The target is a primosomal replication protein PriB/PriC domain protein from Gammaproteobacteria.

Target sequence: MRLDQIQQMIDKYVEAELAVLEGKSITFNGRNVTRENLAEIRKGREYWEERLSKVQRQQAHQNASGRFKLVRF

Starting nanobody, numbered sequentially along the chain: QVQLVESGGGLVQAGGSLRLSCAASGSLSGDDIVGWYRQAPGKERELVAAIFLSGVITYYADSVKGRFTISRDNAKNTVYLQMNSLKPEDTAVYYCAALNLRTAPSYWGQGTQVTVSS

This is the structural model for those sequences.
């Protein structure tokens, strides 16, 4: 899964979290969610944040391994 | 209990910049979210940007991505909104709010007027 797709998922969960914290009822992933669903929404956000962190560590490792190409800059 | 005071608004020409400040006069919890909202005359209040105090997560509405930056200074207990490349449609009263699990939003500032002339 690409880094930008993971970021898009995080953004969607953040939007949902903020909306229910404002007291709104919204449609999210085909369901109506409210403040009662906050824990589930936060778990989803935390999952995607962890996915982002893993991908960023993997990219940092791969960039270090490919250093020879970058040094020519 | 937290009181929020916005500052930094004013009149600016299109293309200009302003930096808004949201000073908190109480302890913000590590799981609080500080959001910047704006409301133009005759429109509903909308979320502009937010920062999660528990981490480095920031959020921006599509209309301000690339132009606005939210940041935090923990030493000053203050959240900033740096607004660049301002457009007339950014004209609004800007509010900051602290959002948490118990009430949403728990605390709002009084608002600061931003006016962008063409």
């Amino acid at each position: 899964m690409r880094l930008d797709q993971i970021q898009q998922m995080i953004d969607k969960y953040v939007e949902a979290e903020l909306a229910v914290l404002e007291g709104k009822s919204i449609t999210f992933n085909g369901r109506n969610v409210t403040r009662e669903n906050l824990a589930e929404i936060r778990k989803g956000r935390e999952y995607w944040e962890e996915r982002l962190s893993k991908v960023q560590r993997q990219q940092a490792h791969q960039n270090a391994s490919g250093r020879f190409k970058l040094v020519r800059f | 209990q937290v009181q929020l005071v916005e500052s930094g608004g004013g009149l600016v020409q299109a293309g200009g910049s302003l930096r808004l400040s949201c000073a908190a006069s109480g302890s913000l919890s590590g799981d609080d979210i500080v959001g910047w909202y704006r409301q133009a005359p005759g429109k509903e209040r909308e979320l502009v940007a937010a920062i999660f105090l528990s981490g480095v997560i920031t959020y921006y509405a599509d209309s301000v991505k690339g132009r606005f930056t939210i940041s935090r200074d923990n030493a000053k207990n203050t959240v900033y909104l740096q607004m660049n490349s301002l457009k007339p449609e950014d004209t609004a009263v800007y509010y900051c709010a602290a959002l948490n699990l118990r009430t949403a939003p728990s605390y709002w500032g009084q608002g600061t007027q931003v006016t962008v002339s063409s």

Every structure and binding outcome here comes from computation, not from experiment.

Q: The starting nanobody is the first template, the design to beat. It has no reliable modelled pose, so its CDR3 residue Leu101 has no assignable contacts. What is Leu101Val predicted to do to binding?

A: Nothing notable; predicted binding holds steady. The shorter hydrophobic side chain leaves the pose unresolved, and the template stays.

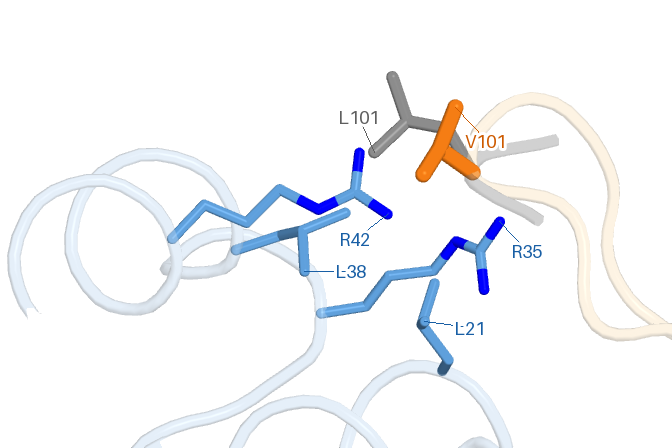
Leu101Val, with the old side chain gray, the new one orange, and target Leu21, Arg35, Leu38 and Arg42 blue. Only one of the repeated predictions is pictured each time, with dashes for its possible hydrogen bonds; a bond that most other predictions lack is treated as absent in the text.

Q: Binder Ile57 in CDR2 and Leu99 in CDR3 also lack known partners. True or false: with Ile57Arg/Leu99Gly, the binder is expected to bind less well than the template.

A: True, predicted binding weakens. The mutant has no trustworthy pose either, so contacts cannot explain why.

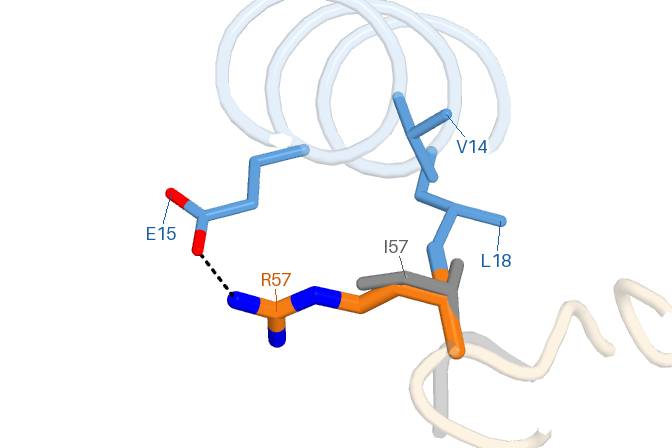
Ile57Arg near target Val14, Glu15 and Leu18, with the old binder laid onto the new pose.

Q: Say we engineer Ala50Val/Tyr59Pro into CDR2, where neither original residue can yet be placed against the target. Gain, loss, or no real change in predicted binding?

A: Loss. The pose remains uncertain. Proline restricts the backbone and may distort this stretch, but its effect cannot be separated from the valine's.

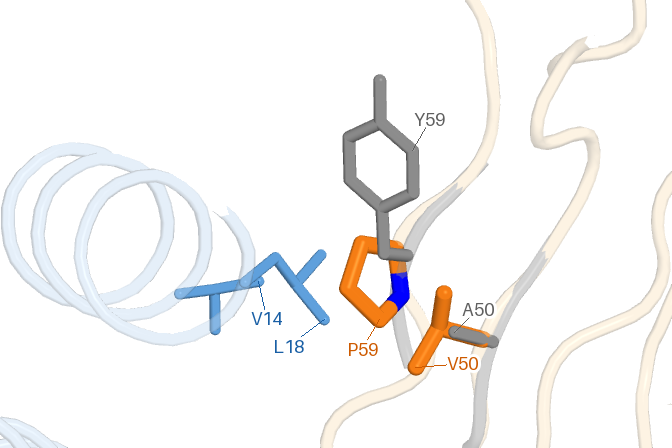
Ala50Val/Tyr59Pro near target Val14 and Leu18, with the old binder laid onto the new pose.

Q: Tell me whether Leu99Phe/Leu101Thr, replacing two CDR3 leucines with undefined contacts, leaves modelled binding better or worse than the template's.

A: Far better, and this mutant becomes the template. A credible pose appears, with binder Phe99 resting against target Leu18, Leu21 and Glu22, and binder Thr101 hydrogen bonding to target Arg42. The ring plausibly covers the helix's exposed leucines while the small polar threonine suits a charged neighbourhood, though neither edit is tested alone.

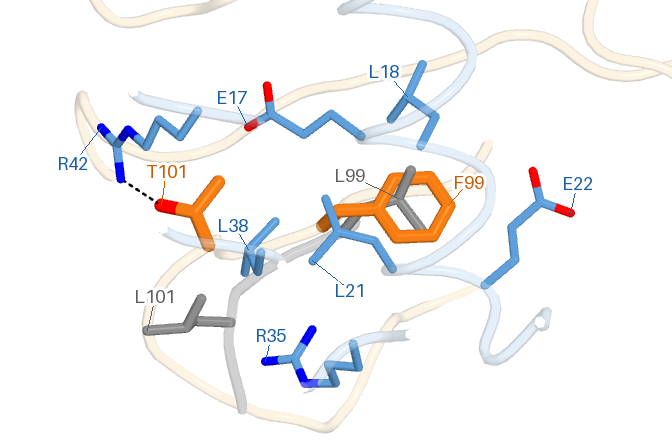
Leu99Phe/Leu101Thr among target Glu17, Leu18, Leu21, Glu22 and Arg42.

Q: Binder Ile57 now lies against target Glu49, and binder Thr101 hydrogen bonds to target Arg42. Could Ile57Trp/Thr101Gln cost the binder some of its predicted grip?

A: Yes, the predicted grip loosens greatly, and the pose is no longer dependable. Both replacements are larger and may crowd the interface, but either could be responsible.

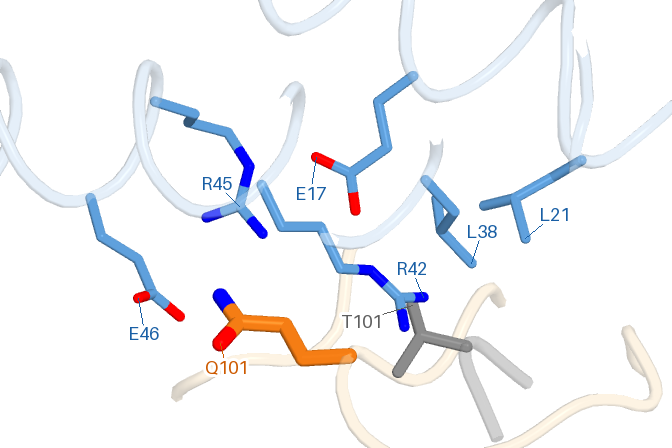
Thr101Gln with target Glu17, Leu21, Leu38 and Arg42.

Q: Binder Ile57, which touches target Glu49, now changes alone. Is the Ile57Tyr mutant predicted to bind better than, worse than, or the same as the template?

A: Worse. Tyr57 meets target Gln7, Ile10 and Val14 and hydrogen bonds to the backbone and side chain of target Asp11. Elsewhere, however, the backbone of binder Thr103 loses its hydrogen bond to target Arg35. Accommodating the ring in this template may shift the binder at a cost that outweighs the local gains.

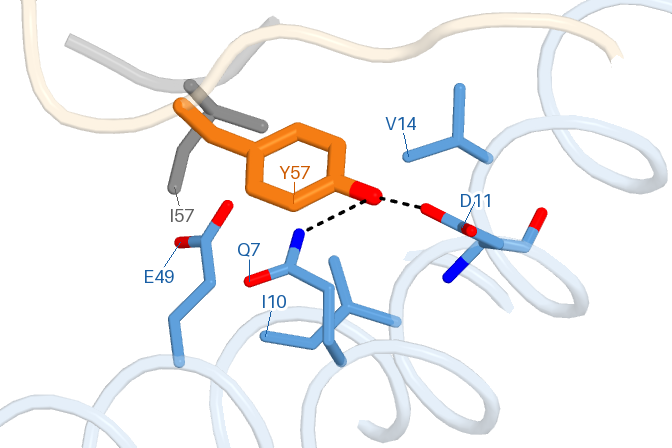
Ile57Tyr with target Gln7, Ile10, Asp11, Val14 and Glu49.

Q: Binder Phe52 in CDR2 leans on target Val14 and Arg45. What does Phe52Val do to computed binding?

A: It strengthens computed binding, and the edit joins the template. Val52 keeps only the Arg45 contact, but binder Ile33 now reaches target Glu17, and binder Arg102 settles against target Arg42. Removing the bulky ring probably lets the other loops sit closer.

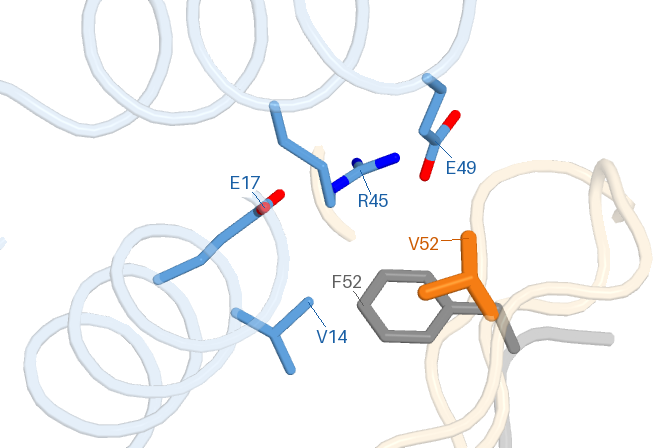
Phe52Val beside target Val14, Glu17, Arg45 and Glu49.

Q: Binder Ile57 contacts target Glu49, while Ala104 in CDR3 grazes target Arg35. True or false: with Ile57Val/Ala104Gln, predicted binding falls below the template's.

A: False; it is predicted to bind about as well. Each new residue keeps its predecessor's contact, and the backbone of binder Thr58 gains a hydrogen bond to target Gln7 without evident benefit. Valine resembles isoleucine and position 104 is peripheral, which may explain the tolerance. Neither edit is kept.

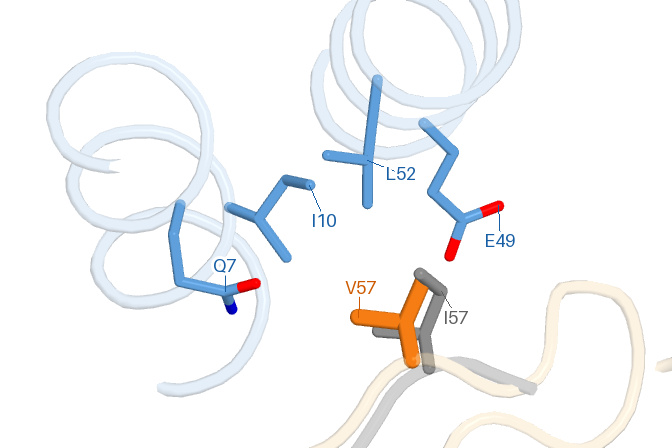
Ile57Val with target Gln7, Ile10, Glu49 and Leu52.

Q: Binder Val52 touches target Arg45, and binder Phe99 covers target Leu18, Leu21 and Glu22. Say we introduce Val52Met/Phe99Gly. Gain, loss, or no real change in expected binding?

A: A large loss, with no reliable pose left. Glycine has no side chain to cover the leucines, and methionine returns bulk to a position where trimming helped. Both may contribute.

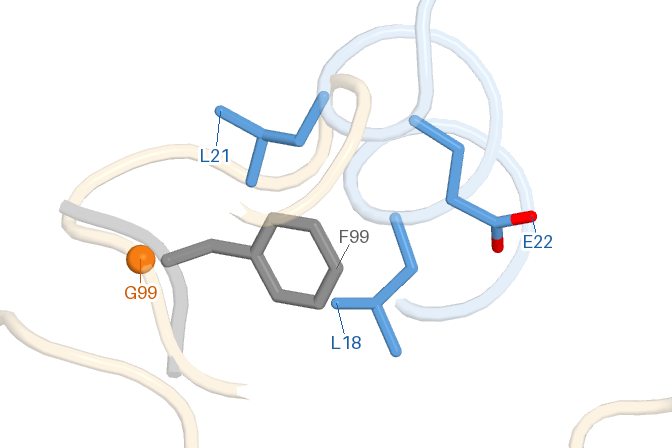
Phe99Gly by target Leu18, Leu21 and Glu22, with the mutant laid onto the earlier design's pose.

Q: Binder Thr101 sits against target Glu17, its backbone hydrogen bonded to target Arg42. Its CDR3 neighbour Arg102 lies against Arg42 despite their like charges and forms a salt bridge with target Glu46. Tell me whether Thr101Glu/Arg102Asp leaves predicted binding better or worse.

A: Far worse. Glu101 forms a salt bridge with target Arg42, touches target Leu38 and hydrogen bonds through its backbone to target Arg35, but Asp102 finds no lasting partner. Acids may look suited to Arg42, yet the target's nearby Glu17 and Glu46 could repel them.

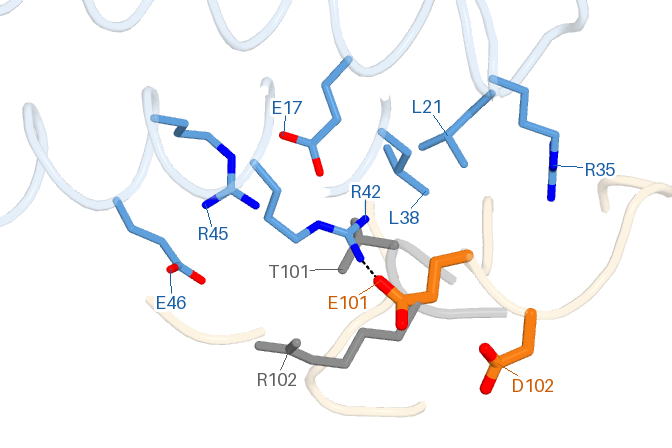
Thr101Glu/Arg102Asp among target Glu17, Arg35, Leu38, Arg42 and Glu46.

Q: In CDR2, Val56 makes no persistent target contact, and Ile57 rests on target Glu49. Could Val56Gly/Ile57Tyr cost the binder some of its modelled grip?

A: No, the modelled grip tightens greatly, and both edits enter the template. Gly56 still has no steady partner, while Tyr57 nestles against target Ile10 and Leu52 and hydrogen bonds to target Asp11 and the backbone of target Gln7. Tyrosine alone was unfavorable earlier, so context seems to matter. Flexible Gly56, the smaller Val52 acquired since then, or both may let the ring seat well.

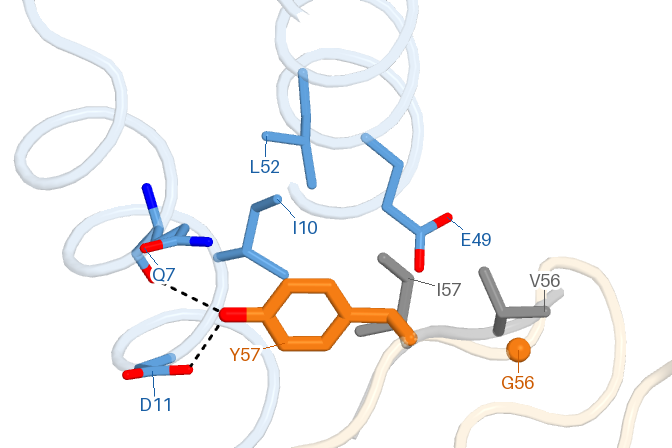
Val56Gly/Ile57Tyr with target Gln7, Ile10, Asp11, Glu49 and Leu52.

Q: Binder Thr101 engages target Glu17 and Arg42, and binder Ala104 brushes target Leu21, Arg35 and Leu38. Is the Thr101Ala/Ala104Val mutant better, worse, or the same as the template in predicted binding?

A: Worse. Ala101 touches target Leu38 and its backbone bonds to Arg35 in place of Arg42, while Val104 only skims Arg35. Binder Arg102 also leaves Arg42, suggesting that the edits together draw CDR3 out of its preferred position.

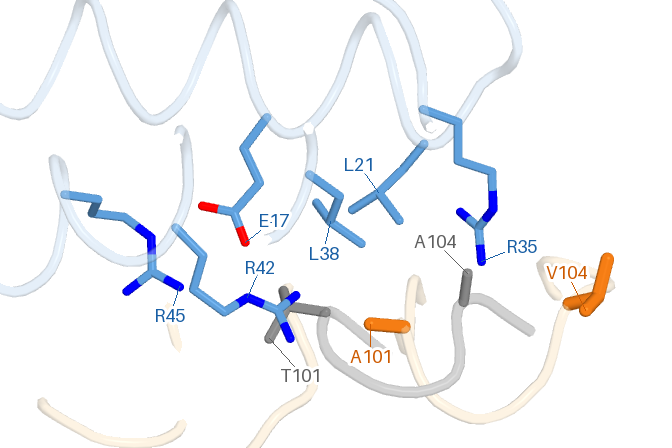
Thr101Ala/Ala104Val with target Glu17, Leu21, Arg35, Leu38 and Arg42.

Q: Asn100 in CDR3 scarcely reaches target Leu21, whereas binder Arg102 engages target Arg42 and Glu46. What is Asn100Trp/Arg102His expected to do to binding?

A: It sharply weakens predicted binding. Neither new residue holds a target contact, and binder Thr101 loses target Glu17 and Arg42. Histidine, shorter and mostly neutral, is probably a poor substitute for arginine, and the large tryptophan may also disturb the loop.

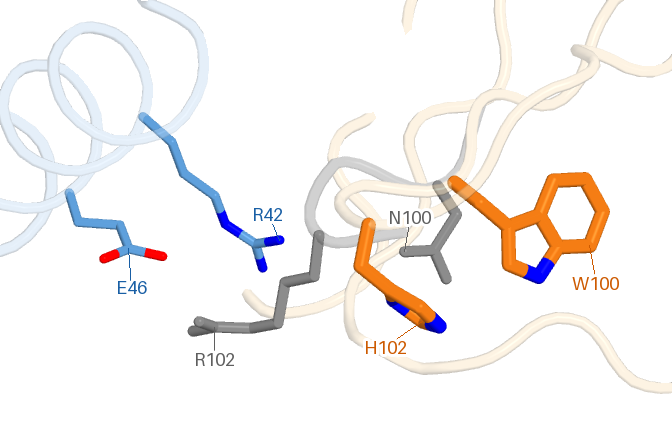
Asn100Trp/Arg102His with target Arg42 and Glu46.

Q: Binder Tyr57 contacts target Gln7, Ile10, Asp11 and Leu52, and binder Phe99 lies over target Leu18, Leu21 and Glu22. True or false: with Tyr57Arg/Phe99Leu, the binder no longer matches the template in computed binding.

A: True, it is computed to bind far less well, and its placement becomes uncertain. Each edit takes a ring off a hydrophobic patch, a likely cause, although their shares of the loss are unknown.

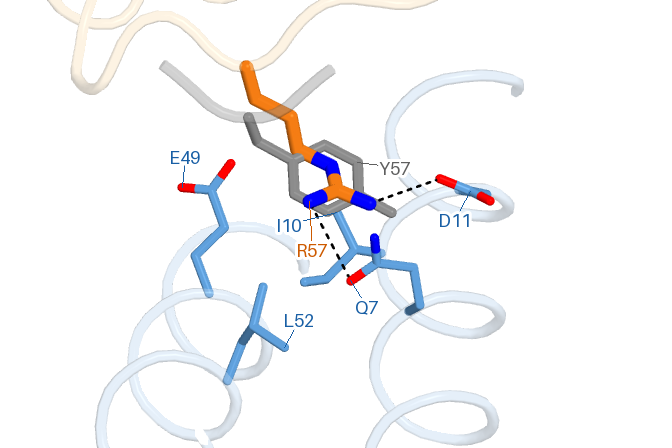
Tyr57Arg beside target Gln7, Ile10, Asp11, Glu49 and Leu52.

Q: Binder Ala104 makes only glancing contact with target Leu21, Arg35 and Leu38. Say we engineer in Ala104Ser. Gain, loss, or no real change in predicted binding?

A: No real change, so the template keeps alanine. The backbone of Ser104 hydrogen bonds to target Arg35, but at the rim of an interface such a bond may merely replace one with water.

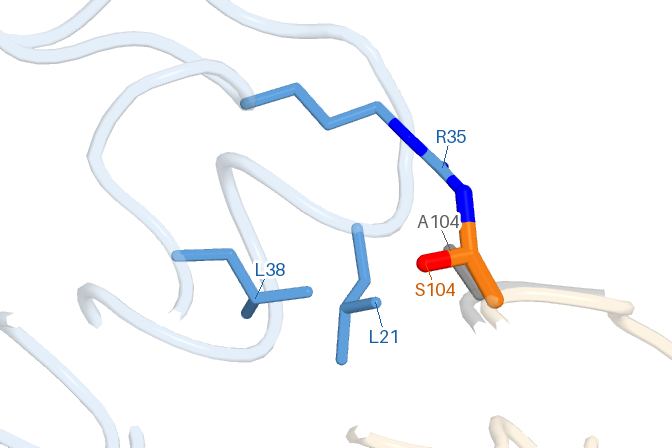
Ala104Ser near target Leu21, Arg35 and Leu38.

Q: Binder Tyr57 hydrogen bonds to target Gln7 and Asp11 while touching Ile10 and Leu52, and binder Thr101 engages target Glu17 and Arg42. Tell me whether Tyr57Phe/Thr101Leu leaves modelled binding better or worse.

A: Far worse. Phe57 lies against target Glu49 and Leu52, and Leu101 against target Arg42, with the hydrogen bonds gone at both positions. Binder Arg102 loses its contact with Arg42 as well. The tyrosine hydroxyl probably orients the ring, and leucine may displace its neighbour, but the effects are not separated.

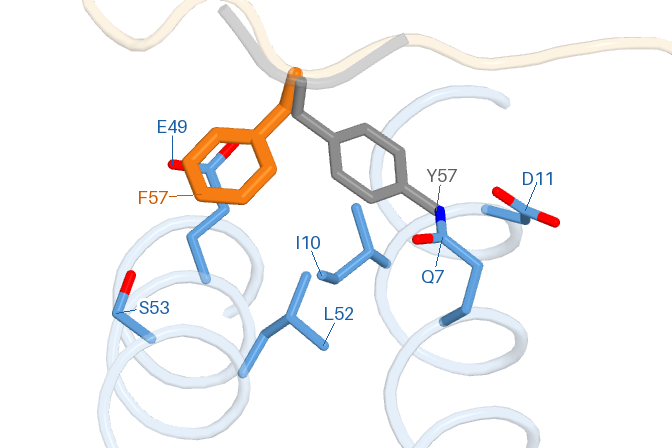
Tyr57Phe with target Gln7, Ile10, Asp11, Glu49 and Leu52.

Q: Ile33 in CDR1 rests on target Glu17 and Leu18, and binder Arg102 meets target Arg42 and Glu46. Could Ile33Leu/Arg102Lys cost the binder some of its predicted grip?

A: No, the predicted grip stays about as before, and the template is unchanged. Leu33 keeps the same partners, and Lys102 still lies along target Arg42, though without the salt bridge to Glu46. A long side chain against Arg42 may therefore matter more than that bridge.

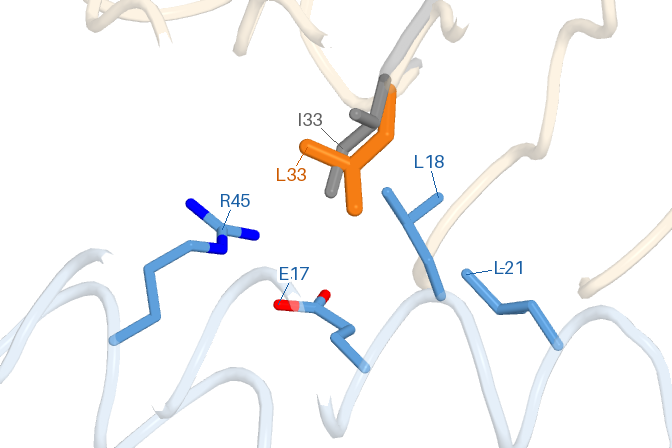
Ile33Leu among target Glu17, Leu18, Leu21 and Arg45.

Q: Binder Tyr59 lies against target Asp11, Val14 and Glu15, hydrogen bonding to the last, and binder Asn100 grazes target Leu21. Is the Tyr59His/Asn100Tyr mutant expected to bind better than, worse than, or the same as the template?

A: Far worse. His59 keeps those partners and adds a hydrogen bond to Asp11, while Tyr100 only brushes target Leu21 and Arg35. Binder Thr101 loses target Glu17, hinting that bulk at position 100 disturbs CDR3, but the contacts do not explain so large a drop.

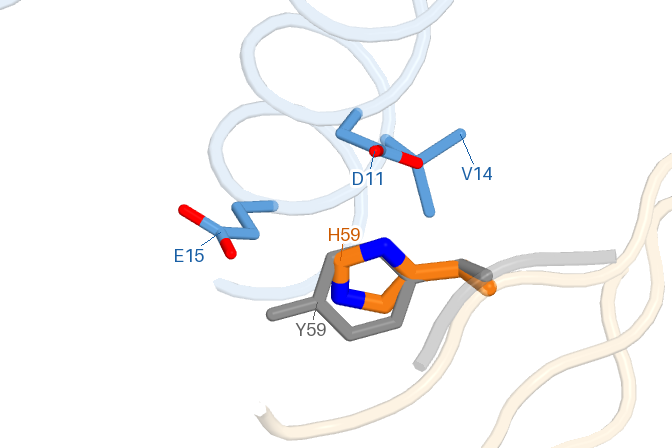
Tyr59His beside target Asp11, Val14 and Glu15.

The best design overall carries Phe52Val/Val56Gly/Ile57Tyr/Leu99Phe/Leu101Thr, has a confidently modelled interface, and is predicted to bind far better than the start.

Its sequence: QVQLVESGGGLVQAGGSLRLSCAASGSLSGDDIVGWYRQAPGKERELVAAIVLSGGYTYYADSVKGRFTISRDNAKNTVYLQMNSLKPEDTAVYYCAAFNTRTAPSYWGQGTQVTVSS

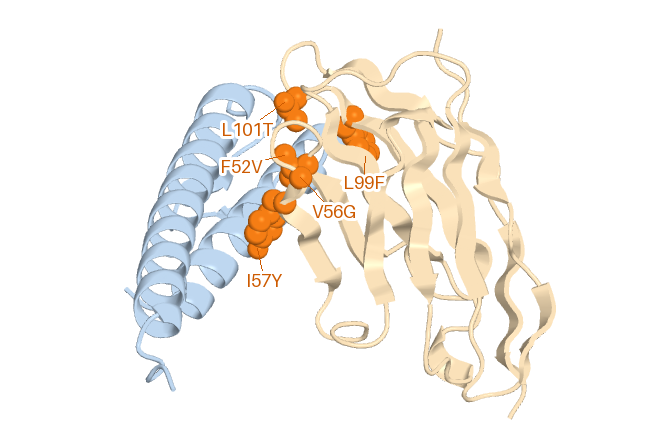
The whole final complex, with the target pale blue, the binder pale orange, and side chains that differ from the start as orange spheres.

The predictions favor a binder that covers this target's hydrophobic helical patches with aromatic rings. Binder Phe99 sits over target Leu18 and Leu21. Binder Tyr57 covers target Ile10 and Leu52 while hydrogen bonding to Gln7 and Asp11, and is favored in the company of small residues at binder positions 52 and 56. In CDR3, the preference is for a small polar threonine at 101 and a long basic residue at 102, together engaging target Glu17 and Arg42. Most of these preferences are inferred from paired edits.

Support in the model comes from an aliphatic residue at binder position 33 against target Glu17 and Leu18, and from binder Tyr59 against target Asp11, Val14 and Glu15. The framework contributes too: Tyr37 hydrogen bonds to target Glu22, Leu47 touches target Leu18, and Lys65 forms a salt bridge with target Asp11. Binder position 104 tolerates alanine, serine or glutamine.

The predictions disfavor mutants that remove the rings at binder positions 57 and 99, place bulk at 52 or 100, or put acids at 101 and 102. They also caution against judging an edit by its new hydrogen bonds, since a local gain can come with lost contacts elsewhere.